Fitting an antibody Fv to a bacterial group-specific protein

How does an antibody grip a surface where charged groups sit among hydrophobic side chains and exposed backbone? Every polar group it covers loses water and needs a partner in return. This is the problem posed by a site spanning helices, strands and loops of a bacterial group-specific protein. All structures and binding effects here are computed, not measured.

Target sequence: MKTLLKEHREWLNERKALLKSMEVNKNIYSVEDILISFMEFYHNVCNWYNTYQLPIIEIFQIEGSFYQSLRHDSSALLELYRRLLDFISEYNFNEPIEYVAVIDKRRVLVEEFANGEIKILKEIS

Starting Fv: VH: QVQLVQSGAEVKKPGASVKVSCKAFGYTFTNYGIHWVRQAPGQGLEWVGWISPKRGVTRYAQKFQGRVTMTRDTSISTAYMELSRLRSDDTAVYYCARLLLPSVGAFKSWGQGTMVTVSS VL: DIQMTQSPSSVSASVGDRVTIACQASQYIDIYLNWYQQRPGKAPQLLIYKESLLISGVPSRFSGSGSGTDFTLTINSLQPEDFATYYCQQSNGKPFTFGGGTKLEIK

Predicted starting complex, target first:
């Protein structure tokens, strides 16, 4: 089973590569292209961390909501995107996280450790 | 062992301000938010807000917006809550608390409480 | 805000009795419900988190059940040290909110 933290780290690395491409090749990407990419990033991260009930989500949501005022400014939007991507990538998951997962069609509460180990805490009816 | 030690009791007049401190021991201060919860005499528990010590970002319950300020000094592992424009219904024990884990919204560690009495 | 309603507000019981305390959320909170014990003059102590997980050191006579909006704390075979006030608390959303408390008194 691929762990949730590993999937999120891999996804964030793919986002870093995409953002670097947009920063280097500004002439290829419209402001609309950048905005769409940012909105996908923003909403996915909000959904992930909302699922974990992490304090970082409130910080991320507040700062990220400013994208609406930047929707016509490619440089400002890329700067916000970079700042938030760096912020979330630096979040330290050294402490265990607990979340609800579906394993073999059952809802279970799991504890995932930074090394990728999974401990099932209980089954949820 | 995680320990949260709060400043001593305060007696204030209406309209004044109070600043309560919460010093943390036994863990990496910047890894956990500090939450503030109050309890009026004979009453239940009420969440006031929290601060992220690493970034200093705060969130307050709506009823305290504009009157509460939460700060921290990471060099001495201490969080602060300041409540201004005090009124008699602010009389309460104020607790600082830390979550069991950053991803778990249950308060495992509590300060001893600071009684704030607001009287004319 | 999510309102938490506890019942009863007080209960009288004898040592050895089984007591149940109910907690109801004003909206769906899944399993994100915690239970605390508070003795007079002391800070609350966490007993149970995420509906049914016992904190290390809490006696097994304490148990939690429920999901969604309706939750129950059960104390089997009451001991003298169990006479205190009990609070539920939701962690599904901020502000975190507490029930009004249930005072457990000796009969």
């Amino acid at each position: 089973m691929k762990t949730l933290l590993k999937e999120h780290r891999e996804w964030l690395n793919e986002r870093k590569a995409l953002l670097k491409s947009m920063e280097v090749n500004k002439n290829i990407y419209s402001v609309e292209d950048i905005l769409i990419s940012f909105m996908e990033f923003y909403h996915n991260v909000c959904n992930w961390y909302n699922t974990y009930q992490l304090p970082i989500i409130e910080i991320f949501q507040i700062e990220g909501s400013f994208y609406q005022s930047l929707r016509h400014d490619s440089s400002a939007l890329l700067e916000l995107y970079r700042r938030l991507l760096d912020f979330i990538s630096e979040y330290n998951f050294n402490e265990p996280i607990e979340y609800v997962a579906v394993i073999d069609k059952r809802r279970v509460l799991v504890e995932e450790f930074a090394n990728g180990e999974i401990k099932i805490l209980k089954e949820i009816s | 062992q995680v320990q949260l030690v709060q400043s001593g009791a305060e007696v204030k007049k209406p309209g004044a301000s109070v600043k309560v401190s919460c010093k943390a021991f036994g863990y990496t201060f910047t890894n956990y938010g500090i939450h503030w919860v109050r309890q009026a005499p004979g009453q239940g528990l009420e969440w006031v807000g929290w601060i992220s010590p690493k970034r200093g970002v705060t969130r307050y319950a709506q009823k305290f917006q504009g009157r509460v300020t939460m700060t921290r000094d990471t060099s001495i592992s201490t969080a602060y809550m300041e409540l201004s424009r005090l009124r008699s219904d602010d009389t309460a024990v104020y607790y600082c608390a830390r979550l069991l884990l950053p991803s778990v919204g249950a308060f495992k560690s509590w300060g001893q409480g600071t009684m704030v009495t607001v009287s004319s | 805000d999510i309102q938490m309603t506890q019942s009863p507000s007080s209960v009288s019981a004898s040592v050895g009795d089984r007591v149940t305390i109910a907690c109801q959320a004003s909206q769906y909170i899944d399993i994100y419900l915690n239970w605390y014990q508070q003795r007079p003059g002391k800070a609350p102590q966490l007993l149970i988190y995420k509906e049914s997980l016992l904190i290390s050191g809490v006696p097994s006579r304490f148990s939690g059940s429920g999901s969604g909006t309706d939750f129950t704390l059960t104390i089997n075979s009451l001991q003298p040290e169990d006479f205190a006030t009990y609070y539920c608390q939701q962690s599904n959303g901020k502000p975190f909110t507490f029930g009004g408390g249930t005072k457990l008194e000796i009969k």

H: and L: mark the binder's heavy and light chains, and unprefixed residues belong to the target. Numbering is sequential along each chain.

Problem. H:Arg59 forms a salt bridge with Glu58 on a target helix, H:Ser103 in CDR-H3 touches Ile97, and L:Tyr32 rests against Gln53. What does H:Arg59→Lys/H:Ser103→Met/L:Tyr32→Leu do?

Solution. Predicted affinity decreases relative to the start. The mutant cannot be placed reliably on the target, so its contacts are unknown. Lysine keeps the charge, but the three mutations cannot be judged separately.

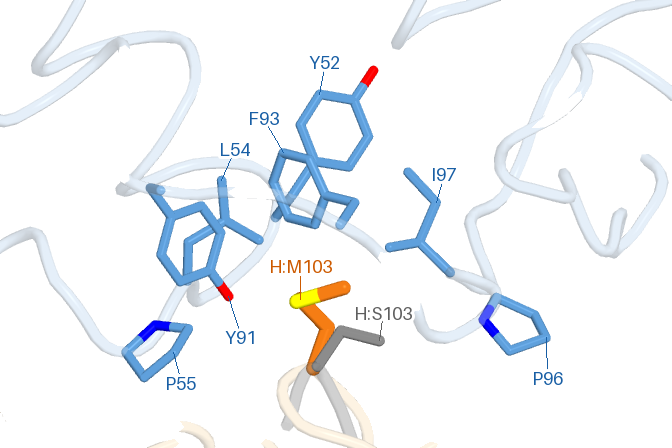
H:Ser103→Met near Leu54, Pro96 and Ile97, with the old side chain gray, the new one orange and target residues blue. The close-ups each come from a single predicted structure, whose polar contacts are dashed; some don't hold up in repeat predictions, and the text doesn't count them.

Problem. Suppose the partners of Glu58 and Gln53 change to aromatic residues, with H:Arg59→Phe/L:Tyr32→Trp. How does this compare with the start?

Solution. Predicted affinity decreases, and no dependable binding geometry emerges. Phenylalanine cannot form the salt bridge to Glu58, a plausible cost, though the larger tryptophan may also contribute.

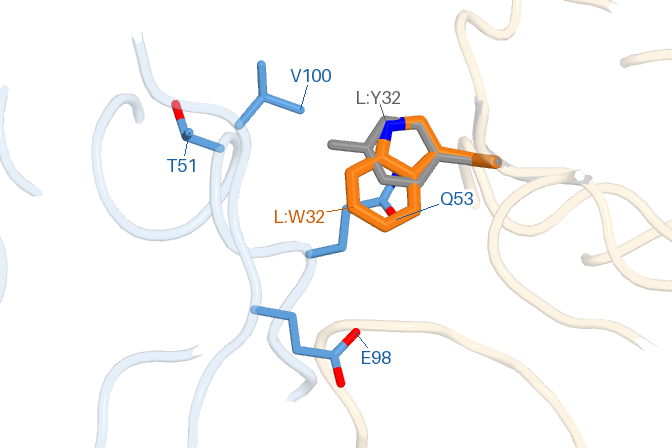
L:Tyr32→Trp, laid onto the earlier design's pose, near Gln53, Glu98 and Val100.

Problem. L:Ser52 in CDR-L2 hydrogen-bonds to Lys122 on a target strand. What happens when L:Ser52→Glu offers that lysine a negative charge?

Solution. This mutation alone decreases predicted affinity and leaves the pose uncertain. Opposite charges apparently do not suffice, perhaps because glutamate is long for this spot.

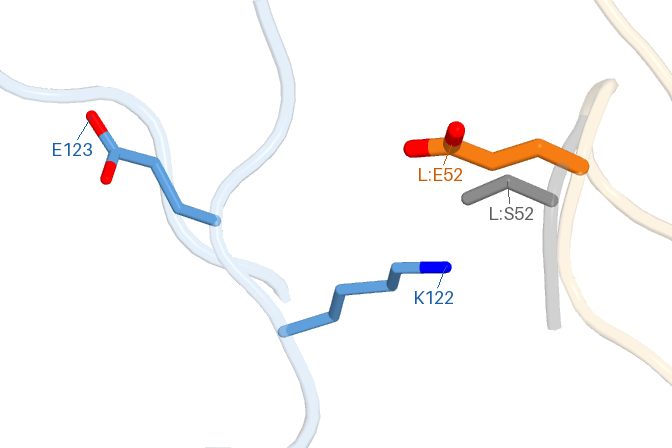
L:Ser52→Glu beside Lys122 and Glu123.

Problem. H:Ser103 touches Ile97, L:Asp30 pairs with Arg107, and the framework residue L:Tyr49 hydrogen-bonds to Glu98. What follows from H:Ser103→Leu/L:Asp30→Met/L:Tyr49→His?

Solution. The result is a decrease in predicted affinity, with no trustworthy model of the contacts. Methionine removes the charge facing Arg107 and histidine may fall short of Glu98, but neither effect is isolated.

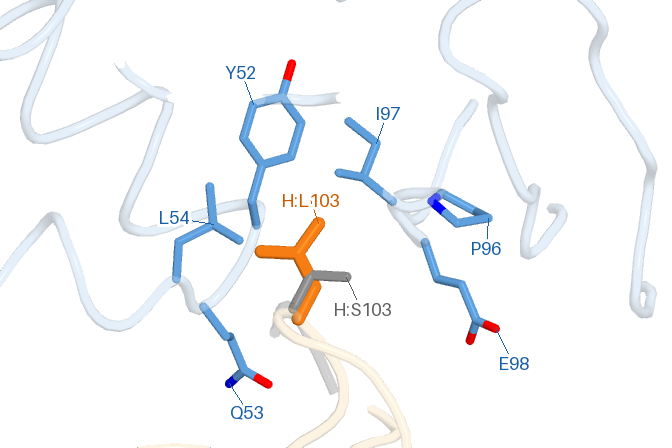
H:Ser103→Leu, laid onto the earlier design's pose, near Tyr52, Leu54, Ile97 and Glu98.

Problem. H:Val57 lies against Ile59, H:Pro102 meets Glu95, and L:Lys94 forms a salt bridge with Glu58. Which way does H:Val57→Tyr/H:Pro102→Lys/L:Lys94→Phe go?

Solution. Predicted affinity decreases, so the start remains the best design so far. The complex is too uncertain to show whether the new lysine finds Glu95. Losing a positive partner for Glu58 is one possible cause.

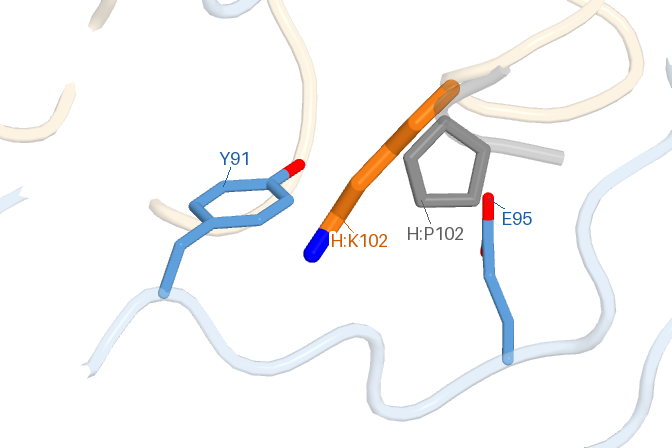
H:Pro102→Lys with Tyr91 and Glu95.

Problem. H:Ser52 in CDR-H2 touches Ile59, while L:Ser52 hydrogen-bonds to Lys122. What do you expect of H:Ser52→Ile/L:Ser52→Asp?

Solution. Predicted affinity increases, and both mutations are carried forward. Isoleucine gives Ile59 a hydrophobic neighbour, and aspartate forms a salt bridge with Lys122. The shorter acid may position its charge better than glutamate does, although the gain belongs to the pair of mutations.

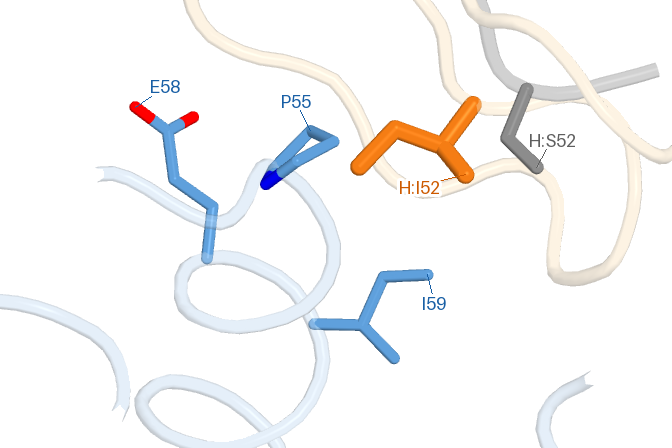
H:Ser52→Ile beside Pro55, Glu58 and Ile59.

Problem. In this new background, L:Leu53 of CDR-L2 leans on Lys122. Does trimming it with L:Leu53→Val matter?

Solution. It does: predicted affinity decreases, and leucine stays. Valine still reaches Lys122, but L:Ile31 loses contact with Leu109. The shorter, branched side chain may shift how neighbouring light-chain loops sit on the strands.

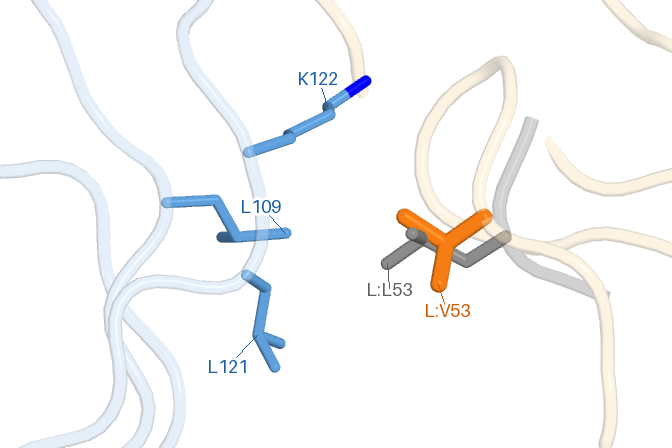
L:Leu53→Val with Leu109, Leu121 and Lys122.

Problem. H:Val57 contacts Ile59, H:Pro102 touches Pro55 and Glu95, and L:Asp52 pairs with Lys122. How does H:Val57→Tyr/H:Pro102→Phe/L:Asp52→Ser fare?

Solution. Against the best design so far, predicted affinity decreases. Yet tyrosine adds a hydrogen bond to Glu63, phenylalanine spreads over Tyr91, Asn92, Glu95 and Ile97, and L:Leu53 reaches Leu109 and Leu121. Serine trades the Lys122 salt bridge for a hydrogen bond, which may outweigh these additions, or the rings may carry costs that contacts do not reveal.

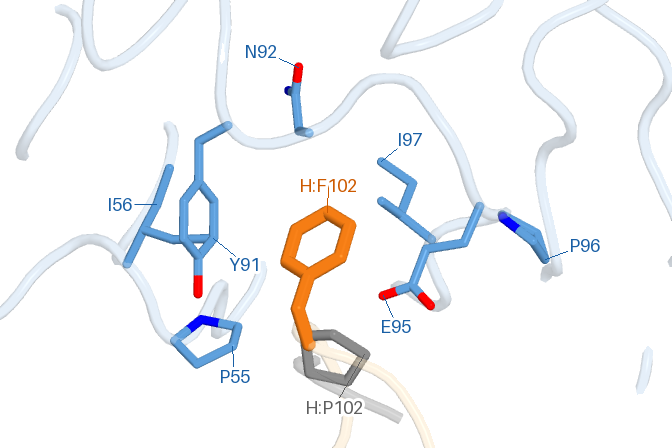
H:Pro102→Phe among Tyr91, Asn92, Glu95 and Ile97.

Problem. H:Trp50 covers Pro55 and hydrogen-bonds to Glu58, and H:Leu101 lies against Pro96 and Glu98. H:Ser103 touches Ile97 and bonds to the Glu98 backbone. What about H:Trp50→His/H:Leu101→Ser/H:Ser103→Tyr?

Solution. Predicted affinity decreases sharply, and the mutant has no reliable bound arrangement. Shrinking tryptophan and leucine probably removes useful packing, while tyrosine may crowd the target backbone.

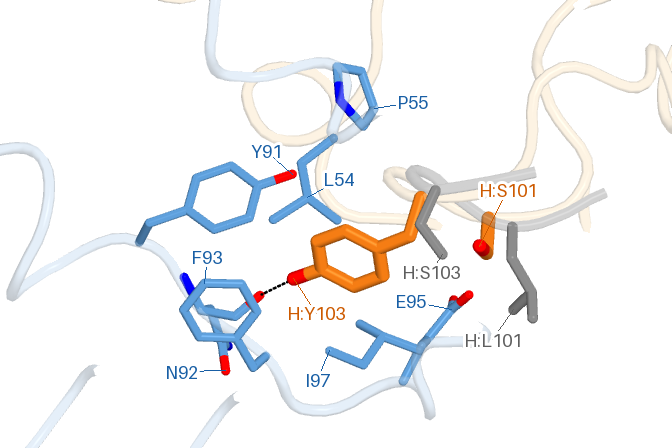
H:Leu101→Ser/H:Ser103→Tyr near Leu54, Tyr91, Glu95 and Ile97.

Problem. Now take H:Ser103 alone, with its contacts to Ile97 and the Glu98 backbone. What does H:Ser103→Asn bring?

Solution. It increases predicted affinity and is kept. Asparagine hydrogen-bonds to the backbones of Tyr52 and Glu98 while nestling against Leu54 and Ile97. Its compact amide can both donate and accept hydrogen bonds, which likely suits bridging these stretches of chain. Elsewhere, L:Asn92 gains a backbone hydrogen bond with Gln53, while H:Trp50 loses its bond to Glu58 and L:Ile31 leaves Leu109.

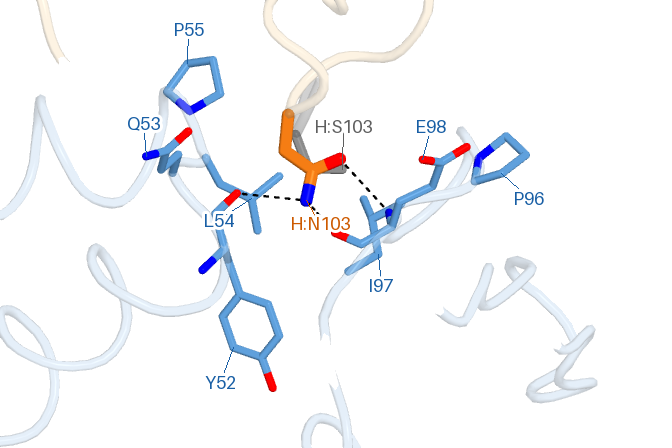
H:Ser103→Asn among Tyr52, Leu54, Ile97 and Glu98.

Problem. H:Pro102 rests on Glu95, next to the asparagine that bridges Tyr52 and Glu98. What is the effect of H:Pro102→Ser/H:Asn103→Phe?

Solution. There is a large decrease in predicted affinity, and the contacts cannot be assigned. A phenyl ring cannot replace the amide's hydrogen bonds, and removing proline may also loosen CDR-H3.

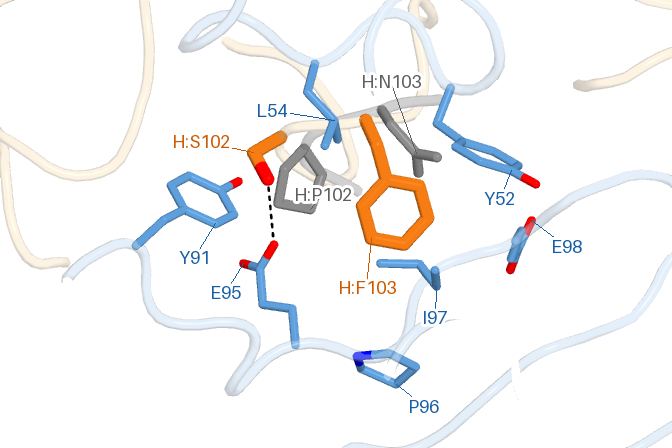
H:Pro102→Ser/H:Asn103→Phe near Tyr52, Glu95, Ile97 and Glu98.

Problem. H:Arg55 lies against Ile59 and Phe87 and pairs with Glu63. H:Gly105 has no persistent target contact, and L:Asn92 makes a backbone hydrogen bond with Gln53. Where does H:Arg55→Glu/H:Gly105→Tyr/L:Asn92→Gln lead?

Solution. Predicted affinity increases, making this the best design so far. Glutamate retains only the Ile59 contact, and glutamine preserves the backbone bond. Tyrosine settles against Gln53 and hydrogen-bonds to its backbone, while H:Leu101 now reaches Glu111. The tyrosine may more than repay the lost salt bridge, but no mutant tests it alone.

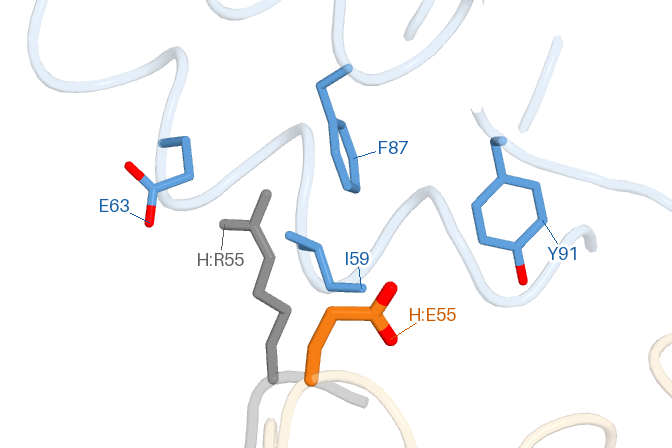
H:Arg55→Glu with Ile59, Glu63 and Phe87.

Problem. L:Asp52 holds its salt bridge with Lys122. What if L:Asp52→Tyr presents a ring to the lysine?

Solution. Predicted affinity decreases, so aspartate stays. Tyrosine touches Lys122 without pairing with its charge, and the lysine also loses its backbone hydrogen bond with L:Lys50, its salt bridge with L:Glu51 and its contact with L:Leu53. Aspartate seems to help hold this whole cluster together.

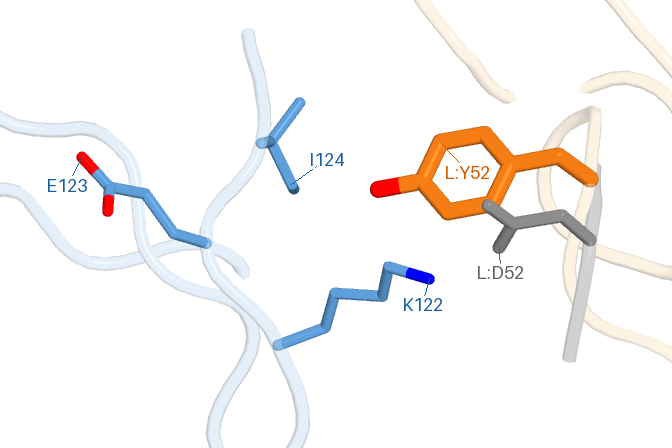
L:Asp52→Tyr beside Lys122, Glu123 and Ile124.

Problem. H:Glu55 touches Ile59, L:Asp52 pairs with Lys122, and L:Ser91 in CDR-L3 makes a backbone hydrogen bond with Gln53. What comes of H:Glu55→Arg/L:Asp52→Glu/L:Ser91→Trp?

Solution. Predicted affinity decreases steeply. Arginine regains Phe87 and Glu63, and glutamate keeps the Lys122 salt bridge. However, tryptophan merely rests on Gln53, the backbone hydrogen bonds from L:91, L:Gln92 and L:Lys50 disappear, and H:Leu101 leaves Glu111. The bulky ring, the longer acid or both may displace the light-chain loops.

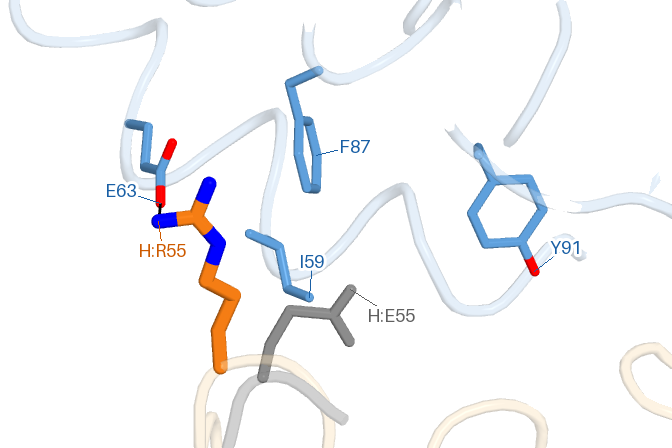
H:Glu55→Arg with Ile59, Glu63 and Phe87.

The best design overall carries H:Ser52→Ile/H:Arg55→Glu/H:Ser103→Asn/H:Gly105→Tyr/L:Ser52→Asp/L:Asn92→Gln. Its predicted affinity is far higher than that of the start, and its interface is modelled with confidence.

Final Fv: VH: QVQLVQSGAEVKKPGASVKVSCKAFGYTFTNYGIHWVRQAPGQGLEWVGWIIPKEGVTRYAQKFQGRVTMTRDTSISTAYMELSRLRSDDTAVYYCARLLLPNVYAFKSWGQGTMVTVSS VL: DIQMTQSPSSVSASVGDRVTIACQASQYIDIYLNWYQQRPGKAPQLLIYKEDLLISGVPSRFSGSGSGTDFTLTINSLQPEDFATYYCQQSQGKPFTFGGGTKLEIK

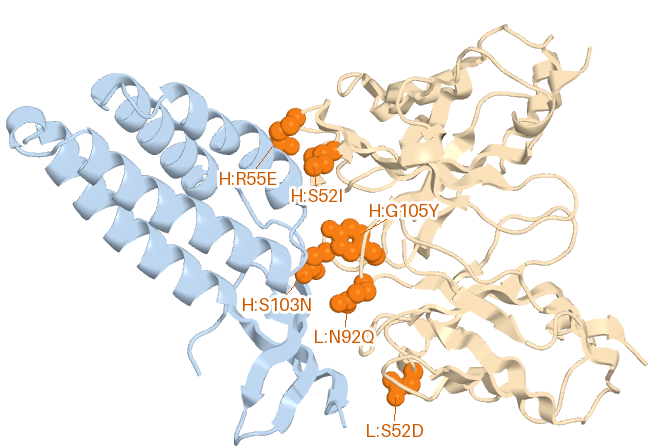
The final complex, with the target pale blue, the binder pale orange and side chains that differ from the start as orange spheres.

What, then, does this target want? The predictions favor a compact polar side chain at H:103, with asparagine linking the backbones of Tyr52 and Glu98. Facing Lys122, they favor the short acid L:Asp52, supported by L:Lys50, L:Glu51 and L:Leu53. The choices at H:103, L:52 and L:53 have the firmest support, because single mutations test them.

On the less direct evidence of combined mutations, they favor positive partners for Glu58 at H:59 and L:94, hydrophobic cover for its helix from H:Trp50, H:Ile52 and H:Val57, and H:Tyr105 against Gln53. The favored design also keeps H:Leu101 and H:Pro102 along the target loop at Glu95 and Pro96, L:Tyr49 and L:Lys50 at Glu98, and L:Asp30 at Arg107.

The predictions disfavor glutamate or tyrosine at L:52 and valine at L:53. Every mutant with a large hydrophobic or aromatic residue at H:103, tryptophan at L:91 or phenylalanine replacing a positive partner of Glu58 also ranks lower, though always alongside other mutations. Overall, they favor side chains whose length suits the site and leaves its backbone hydrogen bonds intact.